Design review of a minibinder against a MarR family regulator

The target was a DNA-binding MarR family transcriptional regulator from Bacillota.

Target sequence: MNSSQAILLSHIYQSIEEHIEINRKYLEKTMALSGPSVTNLLNGLEKSGFITRSSNPDDGRNLRIDLTAKAKQFLSERSDAFSKSEELITQGMSDAEKAMFASLLTRAFENVEKQPPK

Starting binder sequence: MSELERIKKAAEFGIERAEKMTDEKIARLIVLLALSPLLVYVEEEGDEEAKKLYKKLKERAINIYNRFEEKQ

This is the structural model for those sequences.
């Protein structure tokens, strides 16, 4: 699975969890992709066994996309790997140390982001 | 501005910067550091809005990592 397919798969997953109706215009707009690009990515995901489609192929405005068990496992494994890395950042810190770390780090990002007053 | 709003803006800024980076090690580190204050806030406060935001930004972070894995 290439990067564009994985990104689309993740986006479809989040849209389903948020109960957002998925159609081609939605995917084109939210992914900043052309209609042919969306079609190619969806066909690839289906061929590789990550999704199934139940919508009328002649009416792309009403997509019914289901994630396969393969897709759910793929997404879960990526999420677990990320969580393990995140836990390592604060490993061995007390609650007080975590709070101070979070405060100082937030300030650091703010300092980098801030520009002269609007 | 509330503490959560500050943490949210900082996390979003860091993710946006990481989405544009080409150096894998720097991008991975920036992502983890950008999300760490939000995760700490979620764990301490149990705020459902913060949990939803963390989940959303986590998926963006994972997609950044995926782009680098394809270059292998």
């Amino acid at each position: 699975m290439n990067s564009s397919q994985a990104i689309l798969l993740s986006h479809i997953y989040q849209s389903i969890e948020e109960h957002i109706e998925i159609n081609r215009k939605y995917l084109e707009k939210t992914m900043a992709l052309s209609g042919p690009s969306v079609t190619n990515l969806l066909n690839g995901l289906e061929k590789s066994g990550f999704i199934t489609r139940s919508s009328n192929p002649d009416d792309g405005r009403n997509l019914r996309i289901d994630l396969t068990a393969k897709a759910k496992q793929f997404l879960s494994e990526r999420s677990d790997a990320f969580s393990k890395s995140e836990e390592l950042i604060t490993q061995g810190m007390s609650d007080a140390e975590k709070a101070m770390f979070a405060s100082l780090l937030t300030r650091a990002f703010e300092n980098v982001e801030k520009q002269p007053p609007k | 501005m509330s503490e959560l709003e500050r943490i949210k803006k900082a996390a979003e800024f860091g993710i946006e910067r990481a989405e544009k980076m080409t150096d894998e090690k720097i991008a991975r580190l920036i992502v983890l550091l950008a999300l760490s204050p939000l995760l700490v806030y979620v764990e301490e406060e149990g705020d459902e809005e913060a949990k939803k935001l963390y989940k959303k930004l986590k998926e963006r972070a994972i997609n950044i990592y995926n782009r680098f894995e394809e270059k292998q």

All structures and effects on binding described here were computed, not measured.

The first step, A10F in the binder's first helix, ranked worse than the starting design. Ala10 had rested against the target's Thr106 and Phe109, and the ring extended that contact to Leu105. However, binder Phe13 lost touch with target Val112 and Glu113, and binder Leu33 with Leu105. The extra bulk probably displaced its neighbors, outweighing gains elsewhere.

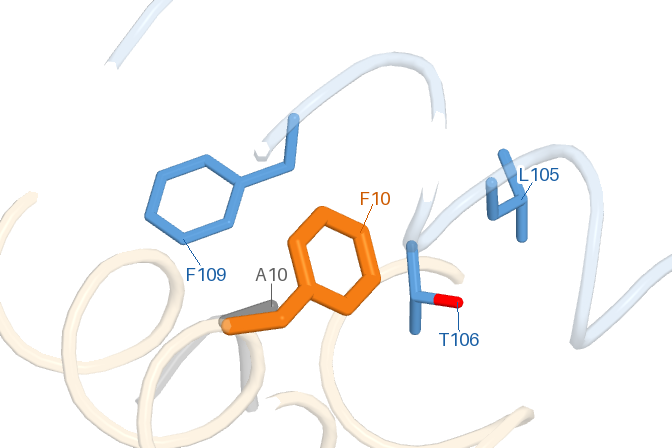
A10F beside target Leu105, Thr106 and Phe109, with the old side chain in gray, the new one in orange and target residues in blue. Here and below, any dashes link polar atoms that lie close in one sampled model; the text counts only contacts that most of the models share.

R6Y was predicted to bind far worse. Arg6 had lain against the target's Thr106 and formed a salt bridge with Glu110. The tyrosine variant could not be placed reliably on the target, so its contacts offered no explanation, though a rigid ring may fit poorly where a flexible chain had been.

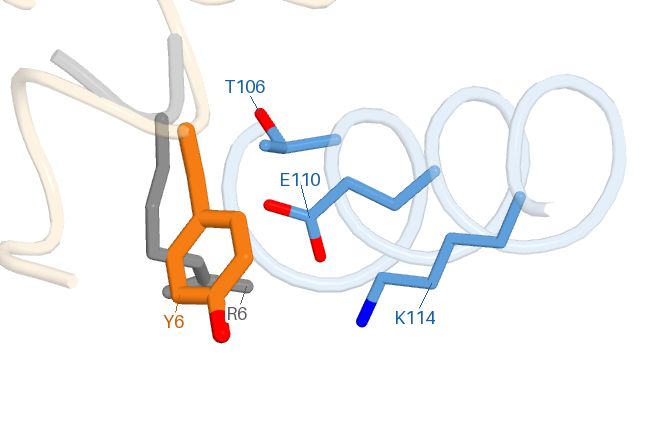
R6Y laid onto the earlier design's pose, with target Thr106, Glu110 and Lys114.

S36I, in the second helix, ranked far better and became the parent sequence. Ser36 had made only a backbone hydrogen bond to the target's Glu86, whereas isoleucine reached Thr90, Phe101 and Leu105. Binder Tyr54 and Tyr65 also gained hydrogen bonds to target Glu86 and Ser85, while a few other contacts lapsed. The larger side chain appeared to fill a mostly nonpolar space that serine had left empty.

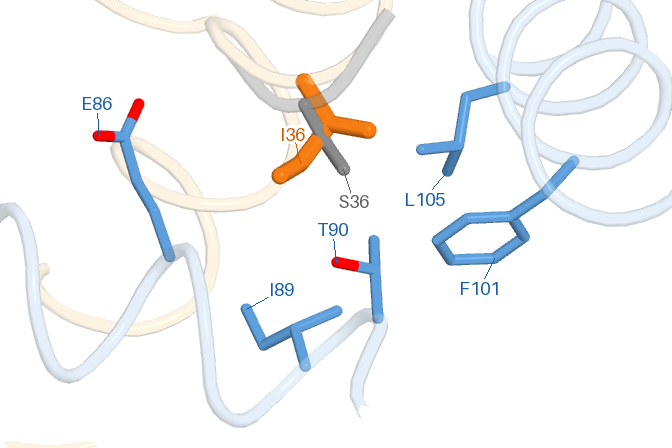
S36I with target Glu86, Ile89, Thr90, Phe101 and Leu105.

With R6K, the ranking hardly moved, and the parent sequence stayed. Lysine kept the positive charge but only grazed the target's Thr106 and Glu110. Arginine's salt bridge therefore seemed dispensable, and its loss alone was unlikely to account for the tyrosine result.

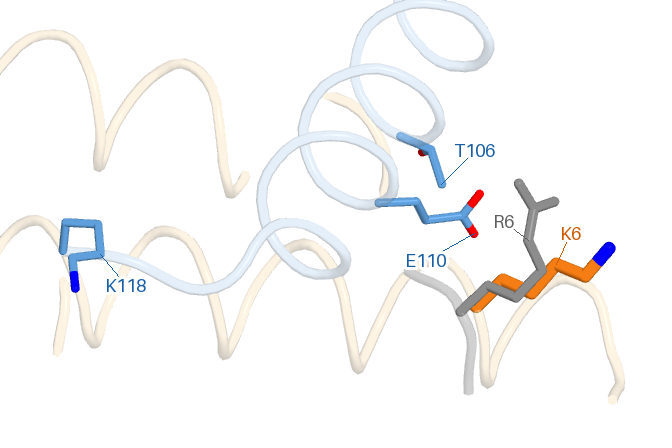
R6K with target Thr106, Glu110 and Lys118.

F13K was expected to reduce affinity sharply. Phe13, in the first helix, had covered the target's Phe109, Val112 and Glu113, and the lysine variant yielded no dependable model of the complex. A possible charge pairing with Glu113 was presumably a poor substitute for a ring lying over nonpolar surface.

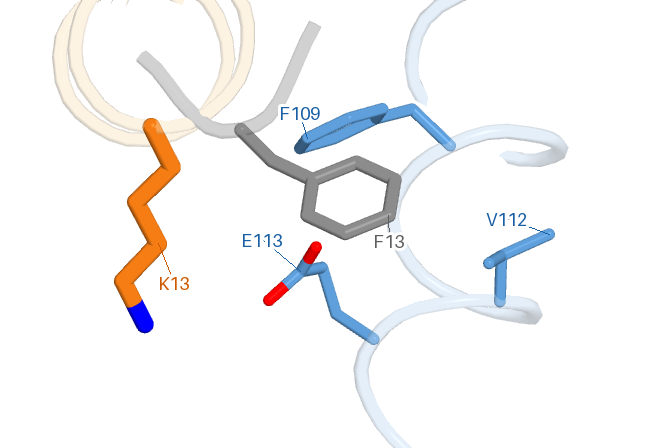
F13K with target Phe109, Val112 and Glu113.

In the third helix, Y65R ranked far worse. Tyr65 had sat against the target's Phe82 and Ser85, hydrogen bonding to the serine. Arginine kept only the Phe82 contact, and neighboring binder Asn66 came away from target Arg78. The site seemed to suit tyrosine's combination of a flat ring and a hydroxyl.

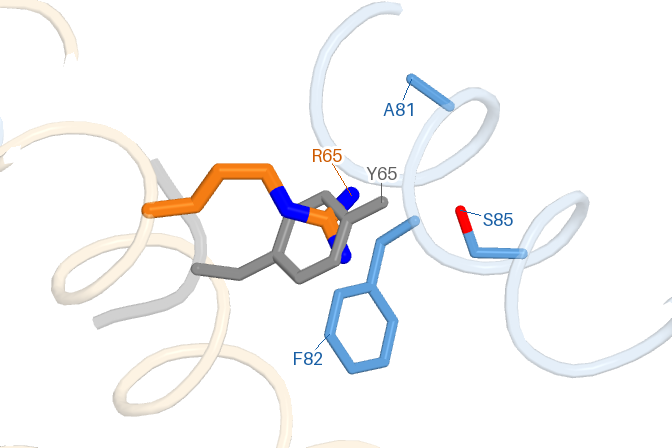
Y65R with target Ala81, Phe82 and Ser85.

The swap K56Q left predicted binding about the same and was not adopted. Lys56, also in the third helix, had only brushed the target's Gln14, and glutamine found no lasting partner. This position apparently contributed little to the interface.

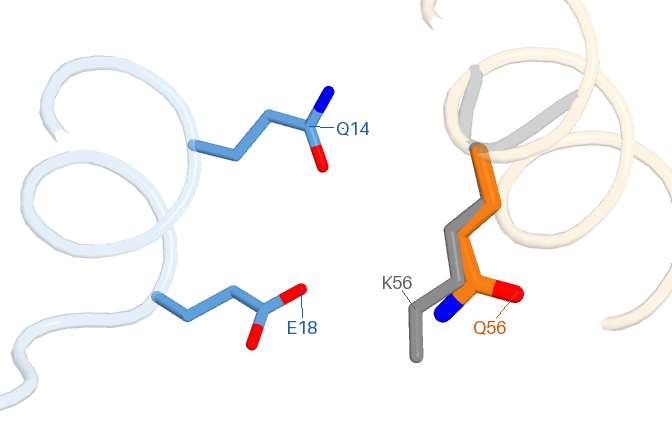
K56Q with target Gln14 and Glu18.

N66F was predicted to bind better and joined S36I in the parent sequence. Both asparagine and phenylalanine lay against the target's Arg78, but an aromatic ring offers a broader face to arginine's long chain and flat, charged tip, which may explain the gain. Binder Lys58 also recovered a hydrogen bond to target Ser79 that had lapsed with S36I.

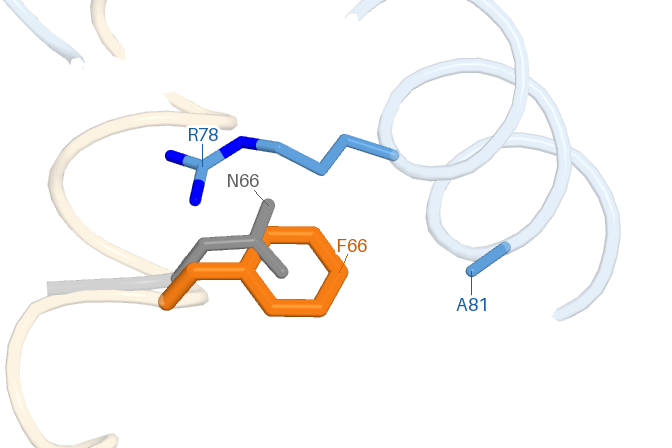
N66F with target Arg78 and Ala81.

The next step, E44Q, ranked level with the parent sequence and was set aside. Glu44, in the second helix, had made only glancing contact with the target's Asp95 and Ala99. Glutamine removed a negative charge near the aspartate and hydrogen bonded to its backbone, but this bond at the rim brought no evident benefit.

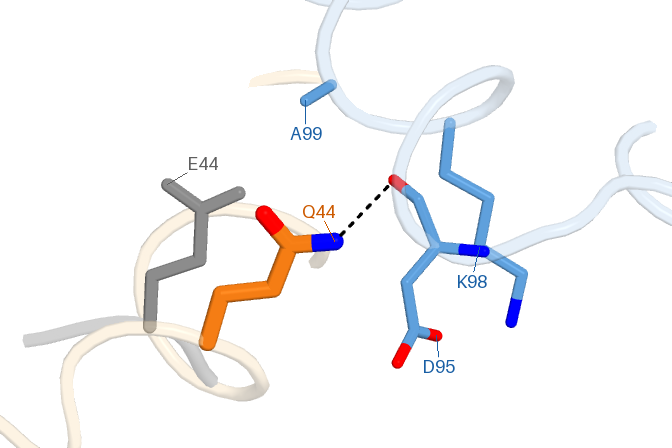
E44Q with target Asp95, Lys98 and Ala99.

Nor did the ranking shift appreciably with E70D, which was also left out. Glu70, in the binder's tail, had no persistent contact in the parent sequence. Aspartate met the target's Asn2 and Ser3 and hydrogen bonded to the Ser3 backbone. Contacts between two chain ends may have been too mobile to matter.

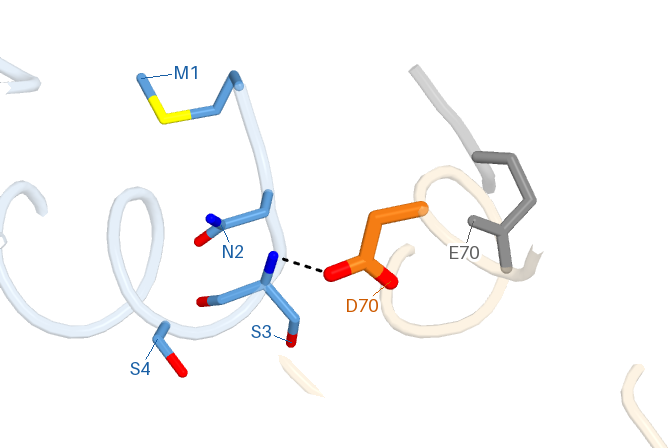
E70D with target Met1, Asn2, Ser3 and Ser4.

P37L was expected to reduce affinity. Pro37, in the second helix, had nestled against the target's Ala102 and Leu105, and leucine reached Phe109 as well. Binder Leu33 moved from Phe109 to Phe101, while binder Ala34 lost Phe109 and Ile36 lost Leu105. The longer side chain seemed to crowd an already occupied patch.

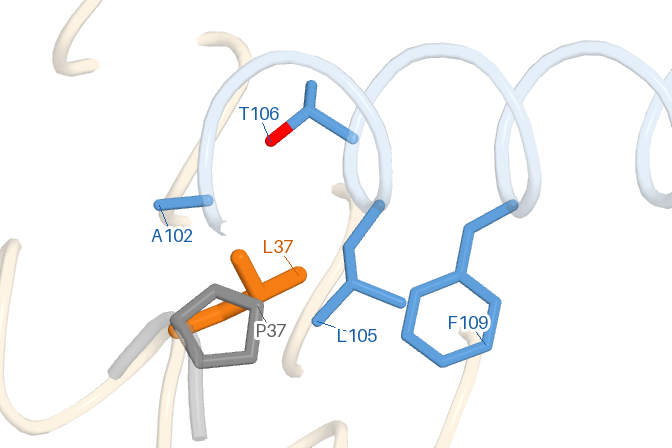
P37L with target Ala102, Leu105, Thr106 and Phe109.

For L33I, predicted binding was essentially unchanged, and leucine was retained. Leu33 had touched the target's Ile89, Leu105 and Phe109, and isoleucine held on to Leu105 and Phe109. Either aliphatic shape appeared adequate for this hydrophobic site.

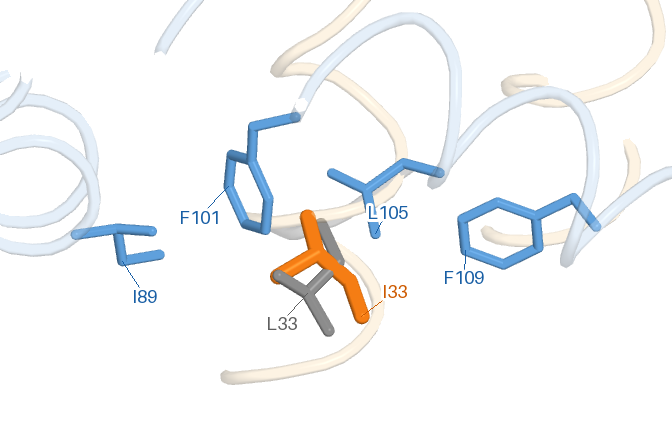
L33I with target Ile89, Phe101, Leu105 and Phe109.

I62F ranked worse. Phenylalanine touched the same target residues as Ile62 in the third helix, namely Arg78, Ser79 and Phe82. Nearby, however, binder Lys58 lost its hydrogen bonds to target Ser79 and Ser83, and binder Glu59 its bond to target Ser10. The ring may have wedged the helix away from these partners.

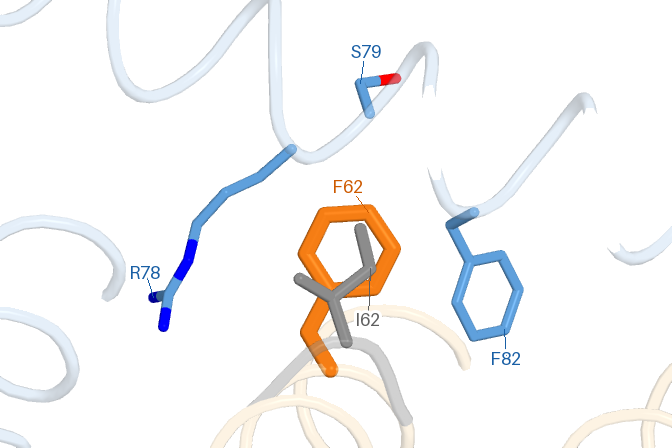
I62F with target Arg78, Ser79 and Phe82.

I36Q was predicted to bind about as well as the parent sequence, which kept its isoleucine. Ile36 had been touching the target's Glu86, Thr90, Phe101 and Leu105. Glutamine lay against Ile89 and Leu105 and hydrogen bonded to the Glu86 backbone, while binder Lys58 traded its bond to target Ser79 for a salt bridge with Glu86. The advantage over serine thus seemed to come from reaching into this space, which a polar side chain could also do.

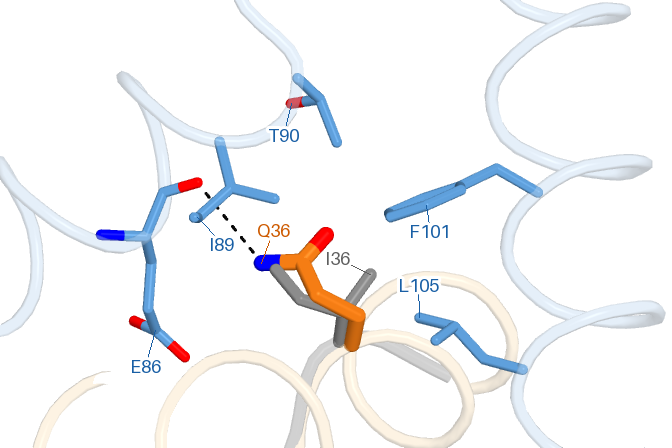
I36Q with target Glu86, Ile89, Thr90, Phe101 and Leu105.

One position earlier, L35N made no clear difference to the ranking and was not carried forward. Leu35 had leaned on the target's Phe82, whereas asparagine hydrogen bonded to Glu86. The polar contact may have compensated for the nonpolar one, or several other binder residues may have covered Phe82 well enough.

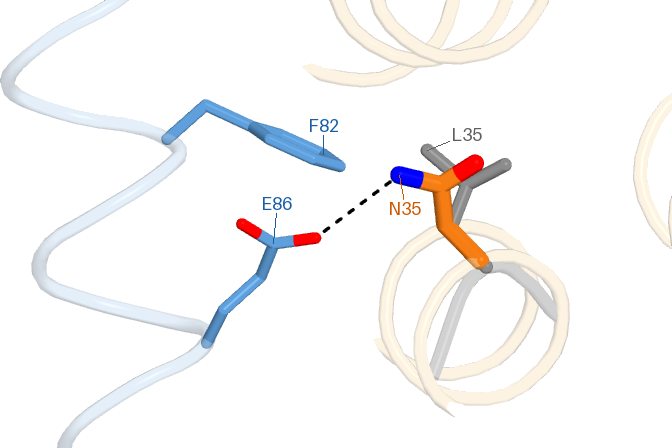
L35N with target Phe82 and Glu86.

P37V ranked on a par with the parent sequence, so proline stayed. Valine kept the contact with the target's Leu105 but lost Ala102. As with leucine here, binder Leu33 left target Phe109 and Ile36 left Leu105, so those shifts alone could not explain the P37L penalty. Valine's smaller size, which let binder Ala34 remain against Phe109, was a likelier distinction.

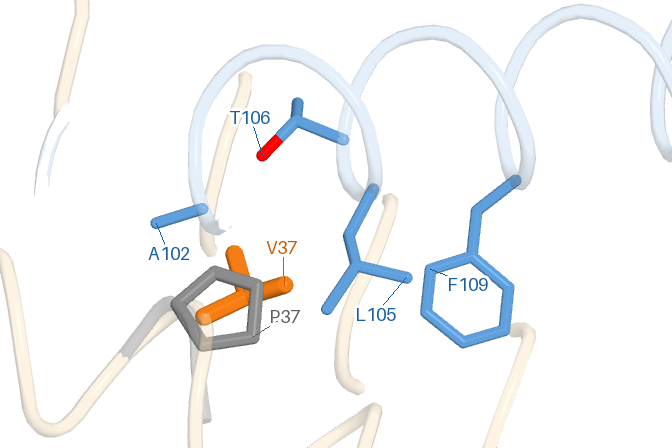
P37V with target Ala102, Leu105, Thr106 and Phe109.

The best design overall carried S36I/N66F. It ranked far better than the start, and its interface was predicted with confidence.

Final binder sequence: MSELERIKKAAEFGIERAEKMTDEKIARLIVLLALIPLLVYVEEEGDEEAKKLYKKLKERAINIYFRFEEKQ

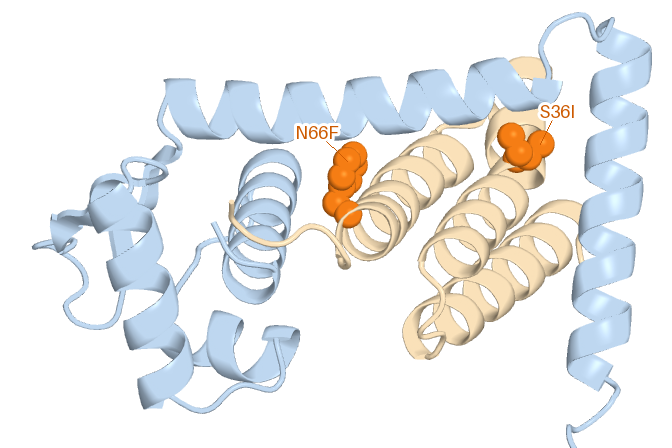
The final complex, with the target in pale blue, the binder in pale orange and the side chains that differ from the start as orange spheres.

For this target, the predictions favored covering two largely nonpolar areas. The first, around target Phe101, Leu105 and Phe109, was served by an aromatic Phe13, an aliphatic leucine or isoleucine at binder position 33, and a side chain with more reach than serine at 36, either isoleucine or glutamine. The second, around target Phe82, was covered by binder Leu32, Ile62 and Tyr65, with the tyrosine also bonding to Ser85 and Phe66 lying against the adjacent target Arg78. Binder Tyr54, Lys58 and Glu59 supplied hydrogen bonds alongside, although these positions and Leu32 were never varied.

The predictions also favored compact residues where space looked tight, with alanine at binder position 10, proline or valine at 37 and isoleucine at 62, and a flexible basic residue at 6. The swaps to avoid were rings at 6, 10 or 62, leucine at 37, and basic side chains in place of the aromatics at 13 and 65. Polar swaps at 35, 44, 56 and 70 were tolerated, but even those that added a hydrogen bond gave no predicted gain.